# Side-chain swaps in an antibody Fv against an avian histidine–tRNA ligase

The target is histidine–tRNA ligase, cytoplasmic-like, from Neognathae, possibly a single domain of it.

Target sequence: MSCVFPRGRSLPPARLSPQAAGEKVRATETEVLVATPQKHLLTARLKLISELWDAGIKAEMLYKKDPKLLKQLQYCEDTGIPLAAIVGEQELTDGVVKLRDVATREEVDIPREKLVAEIRRRLAP

Starting Fv, numbered sequentially along each chain: VH: QVQLVQSGAEVKKPGASVKVSCKASGYTSTSLYIHWVRQAPGQGLEWMGYINFLGGITKYNEKFRGKATMTSDTSASTAYMELSSLRSDDTAVYYCARRLDYTLILAYWGQGTTVTVSS VL: DIVMTQSPSTLSASVGDRVTITCKASQDIDDNLAWYQQKPGKAPKLLISDADDLQSGVPSRFSGSGSGTEFTLTISSLQPDDFATYFCQQSDSFPLTFGQGTKLEIK

Co-folded model of the target and the binder:
Amino acid sequence: MSCVFPRGRSLPPARLSPQAAGEKVRATETEVLVATPQKHLLTARLKLISELWDAGIKAEMLYKKDPKLLKQLQYCEDTGIPLAAIVGEQELTDGVVKLRDVATREEVDIPREKLVAEIRRRLAP
Amino acid sequence: QVQLVQSGAEVKKPGASVKVSCKASGYTSTSLYIHWVRQAPGQGLEWMGYINFLGGITKYNEKFRGKATMTSDTSASTAYMELSSLRSDDTAVYYCARRLDYTLILAYWGQGTTVTVSS
Amino acid sequence: DIVMTQSPSTLSASVGDRVTITCKASQDIDDNLAWYQQKPGKAPKLLISDADDLQSGVPSRFSGSGSGTEFTLTISSLQPDDFATYFCQQSDSFPLTFGQGTKLEIK
């Protein structure tokens, strides 16, 4: 069991599934998975998740063990994470984030500056 | 299943313009990127740019800036590319294409639209 | 712009042959390379993504390898359906660029 919320901007922690030390992650507290489709986007992934953490959003991301976006989305389904924030090269270029509702599979482009507000709106009781 | 269906072949005279369409059929049309690629006769492939249907955001290969204008009609799930001031060296097949997932790899291609410019 | 150079430009081969096509990038593109097959009058068909990921429905005789600046497409036992033109494409950065193509002809 393993990957949890590192605070800081150093190299990202290895996400062993589940958690480096014995704690089970049923991931019921994680609200958003941050995903990028290629390794060279790691800096962009880290910047995005840091913004979500600074806003108090419970976000996580996967490293190295998730070779495909489909596997990252399956992880969300298996663990109950409701939202995925997906950023590829075109999204970075355009200043948008693709926000996916995991249950309905609907995706919408959200301007980067409006992302936190939209996530909060979707998570509100 | 994503399918891209393009408008038919066009024959134009130099100085005219042409507008090629690319209709995307699929599950959702609001978060769609459409790329345009040209292929002159007997030649390789040249990326021309893309359009994001959401907001109409475009990115052009600088080679085609001013020659090509990309637009979209989100309600019709259709992308358009207009070529202006046609010259004989604009004769080519023009493809629309859709990316693989969120990569820059072009996985789904339209059938191509042949534009012939001759005097 | 990243220049993609393919070799050879034309390759003559017989059914059953093992063929290799090379693509070189003008700068390091990691594994951000795709291979396409194109037959006359048809759109390109994606064969391989990310240098070595075979696409669904593509025969297993196709394989890709390489990283950085040099990449290869291999067909282990050439079939009649494989005579076509092959293109590589870098997917690392804009503008997207393609190799000039390799025409694979029957000997």
């Amino acid at each position: 069991m393993s990957c949890v919320f590192p605070r800081g901007r150093s190299l990202p922690p290895a996400r062993l599934s589940p958690q480096a030390a014995g704690e089970k992650v049923r991931a019921t507290e994680t609200e958003v998975l941050v995903a990028t489709p290629q390794k060279h986007l790691l800096t962009a992934r880290l910047k995005l998740i840091s913004e979500l953490w600074d806003a108090g959003i419970k976000a996580e991301m996967l490293y190295k063990k998730d070779p495909k976006l489909l596997k990252q989305l399956q992880y969300c389904e298996d663990t109950g994470i409701p939202l995925a924030a997906i950023v590829g090269e075109q999204e970075l270029t355009d200043g948008v984030v693709k926000l996916r509702d995991v249950a309905t599979r609907e995706e919408v482009d959200i301007p980067r500056e409006k992302l936190v507000a939209e996530i909060r709106r979707r998570l509100a009781p | 299943q994503v399918q891209l269906v393009q408008s038919g072949a066009e024959v134009k005279k130099p100085g005219a313009s042409v507008k090629v369409s690319c209709k995307a059929s699929g599950y959702t049309s609001t978060s769609l990127y459409i790329h345009w690629v040209r292929q002159a006769p007997g030649q390789g492939l040249e990326w021309m740019g893309y359009i994001n249907f959401l907001g109409g955001i475009t990115k052009y290969n600088e080679k085609f800036r001013g020659k090509a204008t990309m637009t979209s009609d989100t309600s019709a799930s259709t992308a358009y590319m207009e070529l202006s001031s046609l010259r004989s060296d604009d004769t080519a097949v023009y493809y629309c294409a859709r990316r693989l997932d969120y990569t820059l790899i072009l996985a789904y291609w339209g059938q191509g639209t042949t534009v012939t410019v001759s005097s | 712009d990243i220049v993609m150079t393919q070799s050879p430009s034309t390759l003559s081969a017989s059914v059953g042959d093992r063929v290799t096509i090379t693509c070189k990038a003008s700068q390091d593109i990691d594994d951000n390379l795709a291979w396409y097959q194109q037959k006359p009058g048809k759109a390109p068909k994606l064969l391989i993504s990310d240098a070595d990921d075979l696409q669904s429905g593509v025969p297993s005789r196709f394989s890709g390898s390489g990283s950085g600046t040099e990449f290869t497409l291999t067909i282990s036992s050439l079939q009649p359906d494989d005579f076509a033109t092959y293109f590589c494409q870098q997917s690392d950065s804009f503008p997207l660029t393609f190799g000039q193509g390799t025409k694979l002809e029957i000997k």

Every structure and outcome here reflects how a prediction model sees the interface, and none comes from an experiment.

## CDR-H2 opposite target D94 and D109

Round 1 makes three swaps in CDR-H2, VH Y50N, N52R and L54E, and the predicted effect is neutral. VH R52 forms a salt bridge with target D109 where the asparagine makes a hydrogen bond. VH N50 hydrogen bonds to target Q90 but gives up the tyrosine's packing and its bond to target D94, while VH E54 finds no lasting partner. VH H35 and R99 also lose their bonds to target Q90. Gains and losses may cancel, and the starting Fv remains the working design.

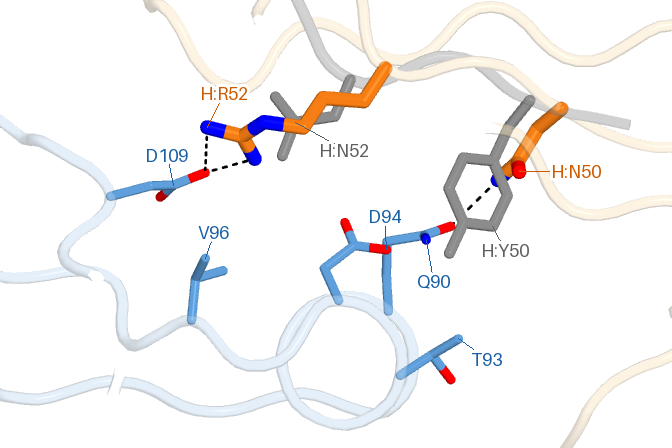
VH Y50N and N52R near target Q90, D94 and D109, with old side chains in gray, new ones in orange and target residues in blue. Dashes in these pictures mark polar contacts in a single prediction; the text follows the consensus of the predictions, so the two can differ.

## The CDRs facing target Q38, K68 and the Q90 helix

Round 2 tries VH T103Y in CDR-H3, which is computed to be unfavorable. The threonine only grazes target Q38 and Q90. A large ring may be hard to fit here, but the variant cannot be placed reliably enough to tell. The threonine stays.

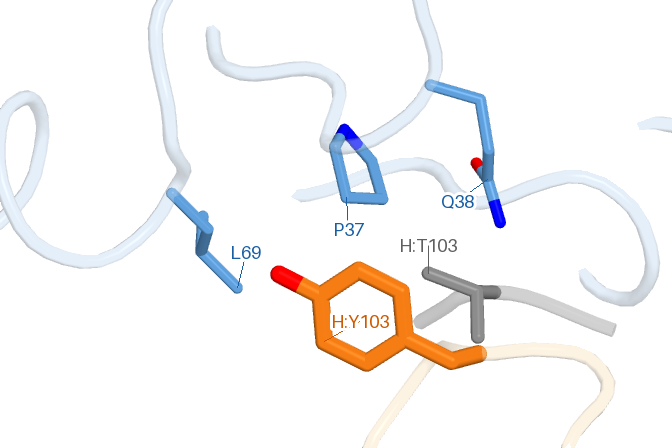
VH T103Y beside target P37, Q38 and L69.

For VL S91D in CDR-L3, round 3, the predicted effect is negative. The serine lightly touches target Q38, and the variant's binding geometry is uncertain. One possible cost is stripping water from a carboxylate without giving it a positive partner. The swap is dropped.

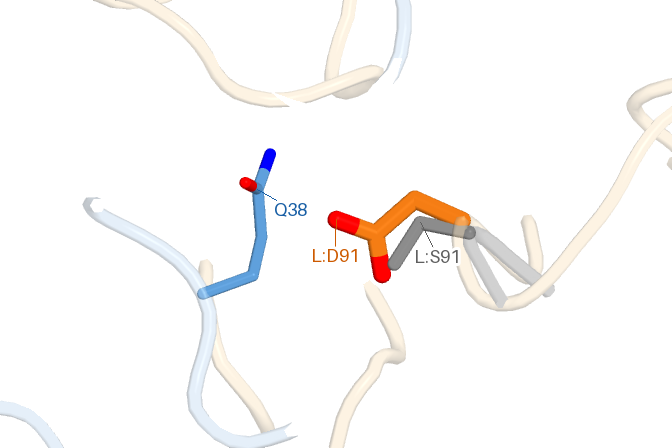
VL S91D next to target Q38.

Round 4 combines VH S31F and Y33M in CDR-H1 with VL F94L in CDR-L3, and is computed to be strongly unfavorable. VH Y33 packs against target Q90 and D94 and hydrogen bonds to the latter, whereas VH S31 and VL F94 make only glancing contact. Losing the tyrosine is a plausible cause, but with three swaps and no dependable pose, the blame cannot be assigned. None is kept.

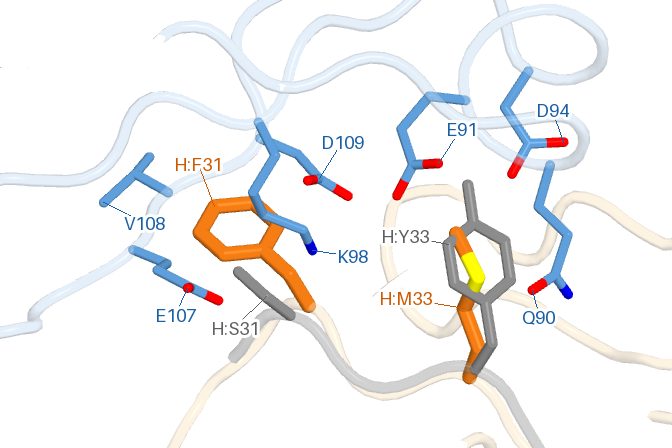
VH Y33M and S31F among target Q90, D94, K98 and D109.

In round 5, VL D53Q in CDR-L2 has an essentially neutral predicted effect. The salt bridge to target K68 disappears and the glutamine makes no persistent contact, while the backbone of VH Y102 gains a hydrogen bond to target Q38. The bridge therefore seems dispensable in this setting, though the working design keeps its aspartate.

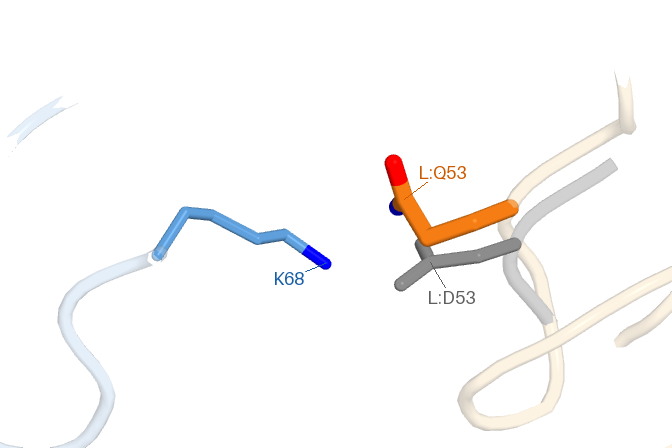
VL D53Q with target K68.

## CDR-H1 and CDR-H2 around target D94

Round 6 makes the single swap VH Y33E, and the predicted effect is strongly negative. It removes the ring lying against target Q90 and D94, along with the hydroxyl bonded to D94. Glutamate's reach could bring its charge too close to target E91 or D94, although no trustworthy pose confirms this. The working design is unchanged.

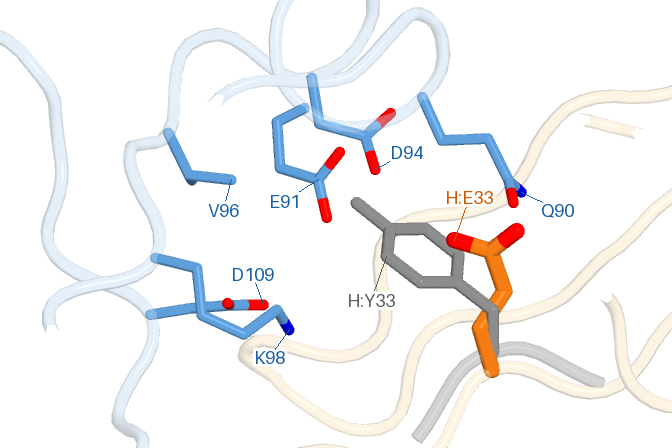
VH Y33E, laid onto the earlier design's pose, with target Q90, E91 and D94.

VH N52K, round 7, is computed to be highly unfavorable. The asparagine hydrogen bonds to target D109, and lysine might look like a natural partner for that acid, yet the model cannot settle on a placement for the variant. Opposite charge alone appears insufficient, and the swap is discarded.

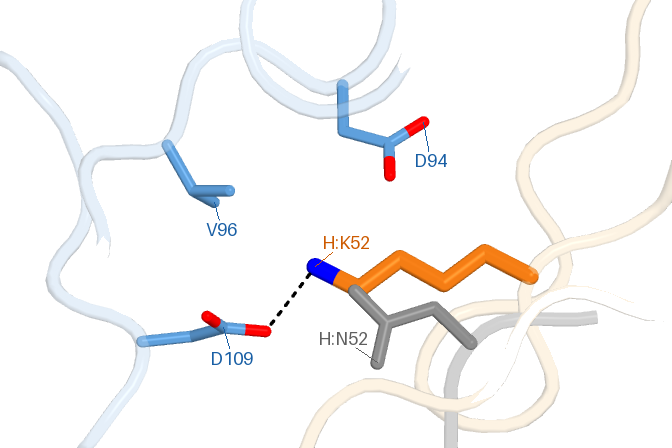
VH N52K facing target D94, V96 and D109.

Round 8 brings together VH Y50Q, VL N32P in CDR-L1 and VL S91R, with a large negative predicted effect. VH Y50 rests on target Q90 and D94 and hydrogen bonds to D94, while the two VL residues only skim the loop around target Q38. Lost aromatic packing, a backbone constrained by proline or a crowded arginine could each contribute, but the modelled complex is too uncertain to separate them. All three are left behind.

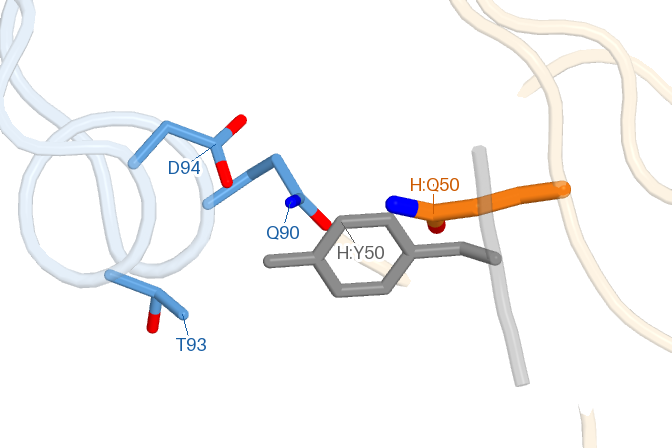
VH Y50Q alongside target Q90, T93 and D94.

Round 9 trims a CDR-H2 side chain with VH I57V and is computed to be neutral. Valine packs against target D94 as isoleucine does, suggesting that the extra carbon adds little. The backbone of VH Y102 also picks up a hydrogen bond to target Q38. The working design retains isoleucine.

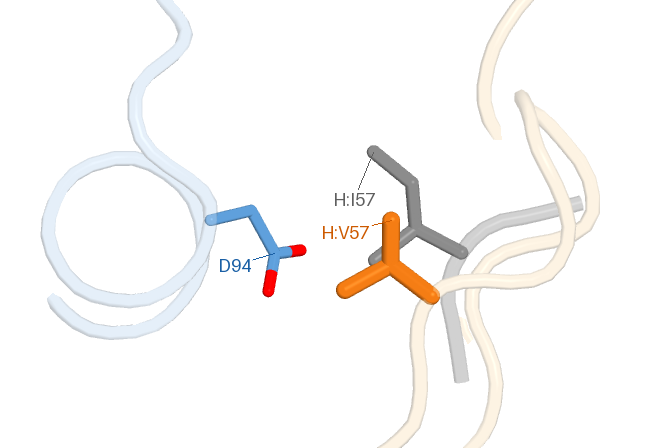
VH I57V against target D94.

## The VH loops around target E91 and K98

Round 10 tests VH Y102A in CDR-H3, and the predicted effect is strongly positive. The tyrosine packs against target P37, L69, I86 and K98 and hydrogen bonds to E107, whereas alanine keeps only the K98 contact.

The neighbouring loops adjust. VH N52 now packs against and hydrogen bonds to target D94, VH Y33 lets go of that residue, VH R99 packs against target Q90, and VH L54 leaves target D109. One reading is that the bulky ring, for all its contacts, keeps the Fv from seating well. The VH Y102A variant becomes the working design.

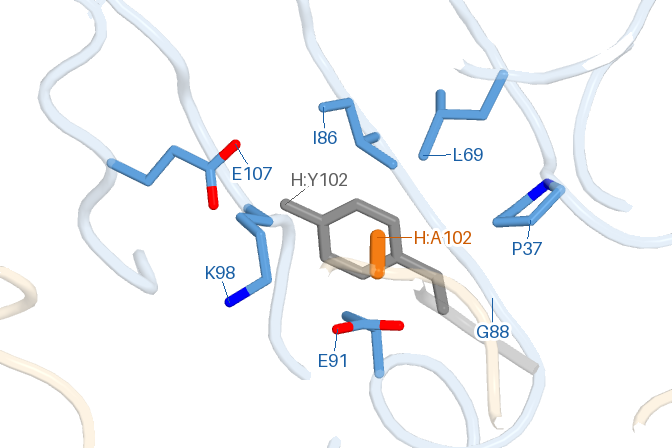
VH Y102A amid target P37, L69, I86, K98 and E107.

On that background, round 11 tries VH N52R alone, which is computed to be very unfavorable. Arginine trades the asparagine's contacts with target D94 for a salt bridge to target D109, and VH Y33 returns to D94. Meanwhile VH A102 loses target K98, and VL D92 and S93 lose hydrogen bonds to target H40. The swap seems to reverse part of the previous rearrangement, and it is not carried forward.

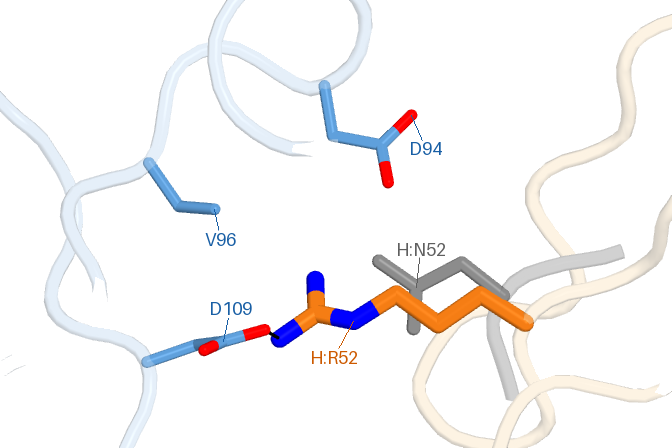
VH N52R near target D94, V96 and D109.

Round 12 introduces VH Y33D, and it is computed to be favorable. In the working design, the tyrosine packs against target Q90 and hydrogen bonds to target D109. Aspartate instead hydrogen bonds directly to Q90. VH K59 loses its contact with target T93, and some VL bonds to target H40 go too, so the contacts explain the gain only partly.

Compare round 6: a shorter acid may reach target Q90 with less repulsion from nearby carboxylates. However, VH position 102 also differs between those rounds, so length is not isolated. VH D33 joins the working design.

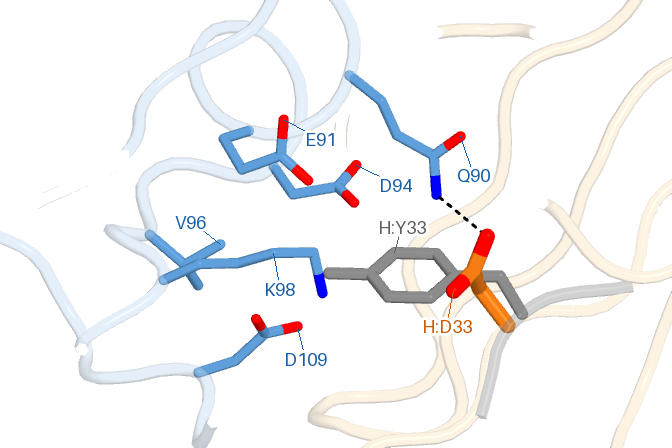
VH Y33D with target Q90, E91, D94 and D109.

## The VL loops near target H40, and CDR-H2

With VL D92H in CDR-L3, round 13, the predicted effect is about nil. Aspartate already hydrogen bonds to target H40. Histidine does the same, packs against it and adds backbone bonds to target Q38 and H40. Other contacts form at target P37 and Q38, while VL D31 loses its packing on target K68. The added contacts bring no clear computed benefit, so VL D92 stays.

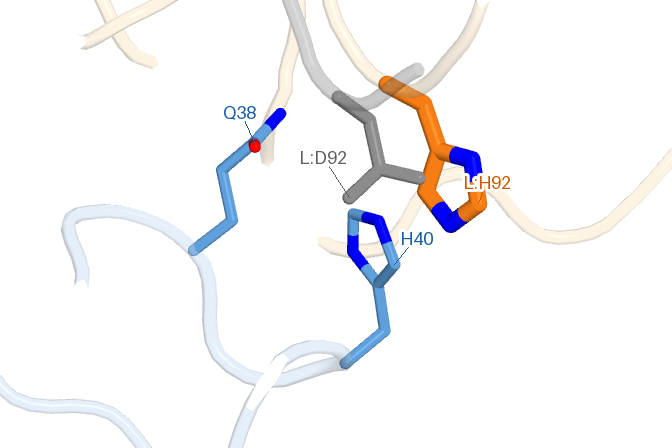
VL D92H beside target Q38 and H40.

Round 14 combines VH N52R with VL D31Q and N32Y in CDR-L1, and the predicted effect is positive. Where the asparagine engages target D94, VH R52 forms salt bridges with target E91, D94 and D109 and packs against V96, despite lying near the like-charged target K98. Its broad guanidinium group is well suited to a cluster of acids.

VL Y32 replaces a faint contact with packing on target Q38 and hydrogen bonds to target D66 and the K39 backbone. VL Q31 merely brushes target D66, and both it and VL D50 lose contact with target K68.

The contrast with round 11 suggests that the smaller VH D33 leaves room for arginine, but the VL swaps could also account for the gain. All three are carried forward together.

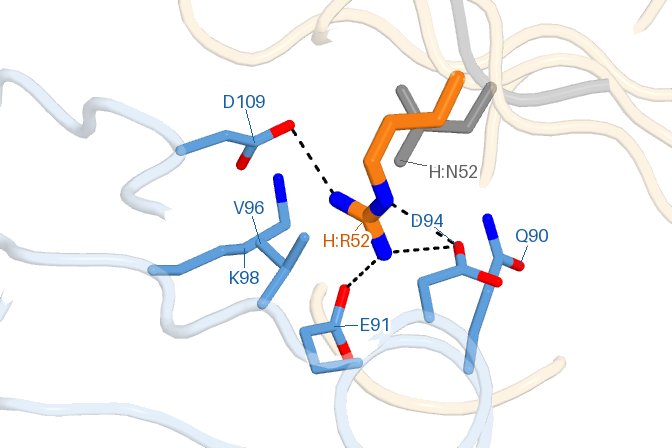
VH N52R among target E91, D94, V96, K98 and D109.

## The whole interface

The best design of the series carries VH Y33D, N52R and Y102A with VL D31Q and N32Y. It is computed to be far more favorable than the start, and its interface is predicted with confidence.

Final sequences: VH: QVQLVQSGAEVKKPGASVKVSCKASGYTSTSLDIHWVRQAPGQGLEWMGYIRFLGGITKYNEKFRGKATMTSDTSASTAYMELSSLRSDDTAVYYCARRLDATLILAYWGQGTTVTVSS VL: DIVMTQSPSTLSASVGDRVTITCKASQDIDQYLAWYQQKPGKAPKLLISDADDLQSGVPSRFSGSGSGTEFTLTISSLQPDDFATYFCQQSDSFPLTFGQGTKLEIK

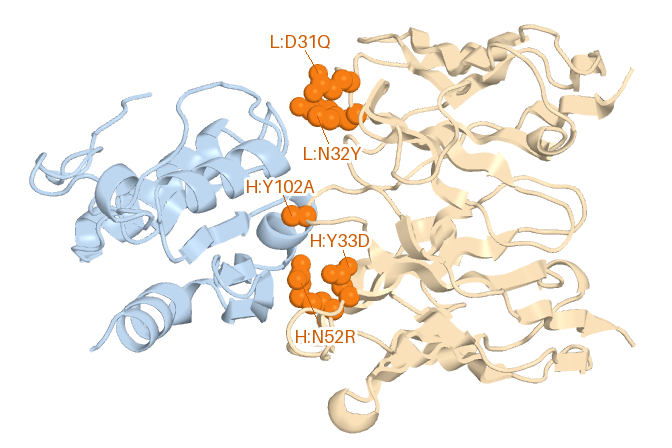
The final complex, with the target in pale blue, the binder in pale orange and side chains that differ from the start as orange spheres.

The predictions favor a binder centred on target Q90 and the acidic patch of E91, D94 and D109. Polar side chains at VH D33, H35 and R99 hydrogen bond to target Q90, VH R99 pairs with target E91, and the aromatic VH Y50 covers target Q90 and D94. Aliphatic VH L54, I57 and L104 pack around them, with valine tolerated at VH 57. The clearest single preference is for a small side chain at VH 102.

Arginine at VH 52 is favored only in company, here alongside VH D33 and the CDR-L1 swaps. On the VL side, the best design sets a tyrosine at position 32 against target Q38, K39 and D66. Acids at VL 30 and 53 meet target K39 and K68, though the latter pairing looks optional.

The predictions argue against tyrosine at VH 103, aspartate at VL 91, glutamate at VH 33 in the starting background, and a lone swap to a long basic residue at VH 52 while VH Y33 is present. Above all, they favor side chains that suit their neighbours, since extra contacts or an opposite charge alone do not reliably improve the computed result.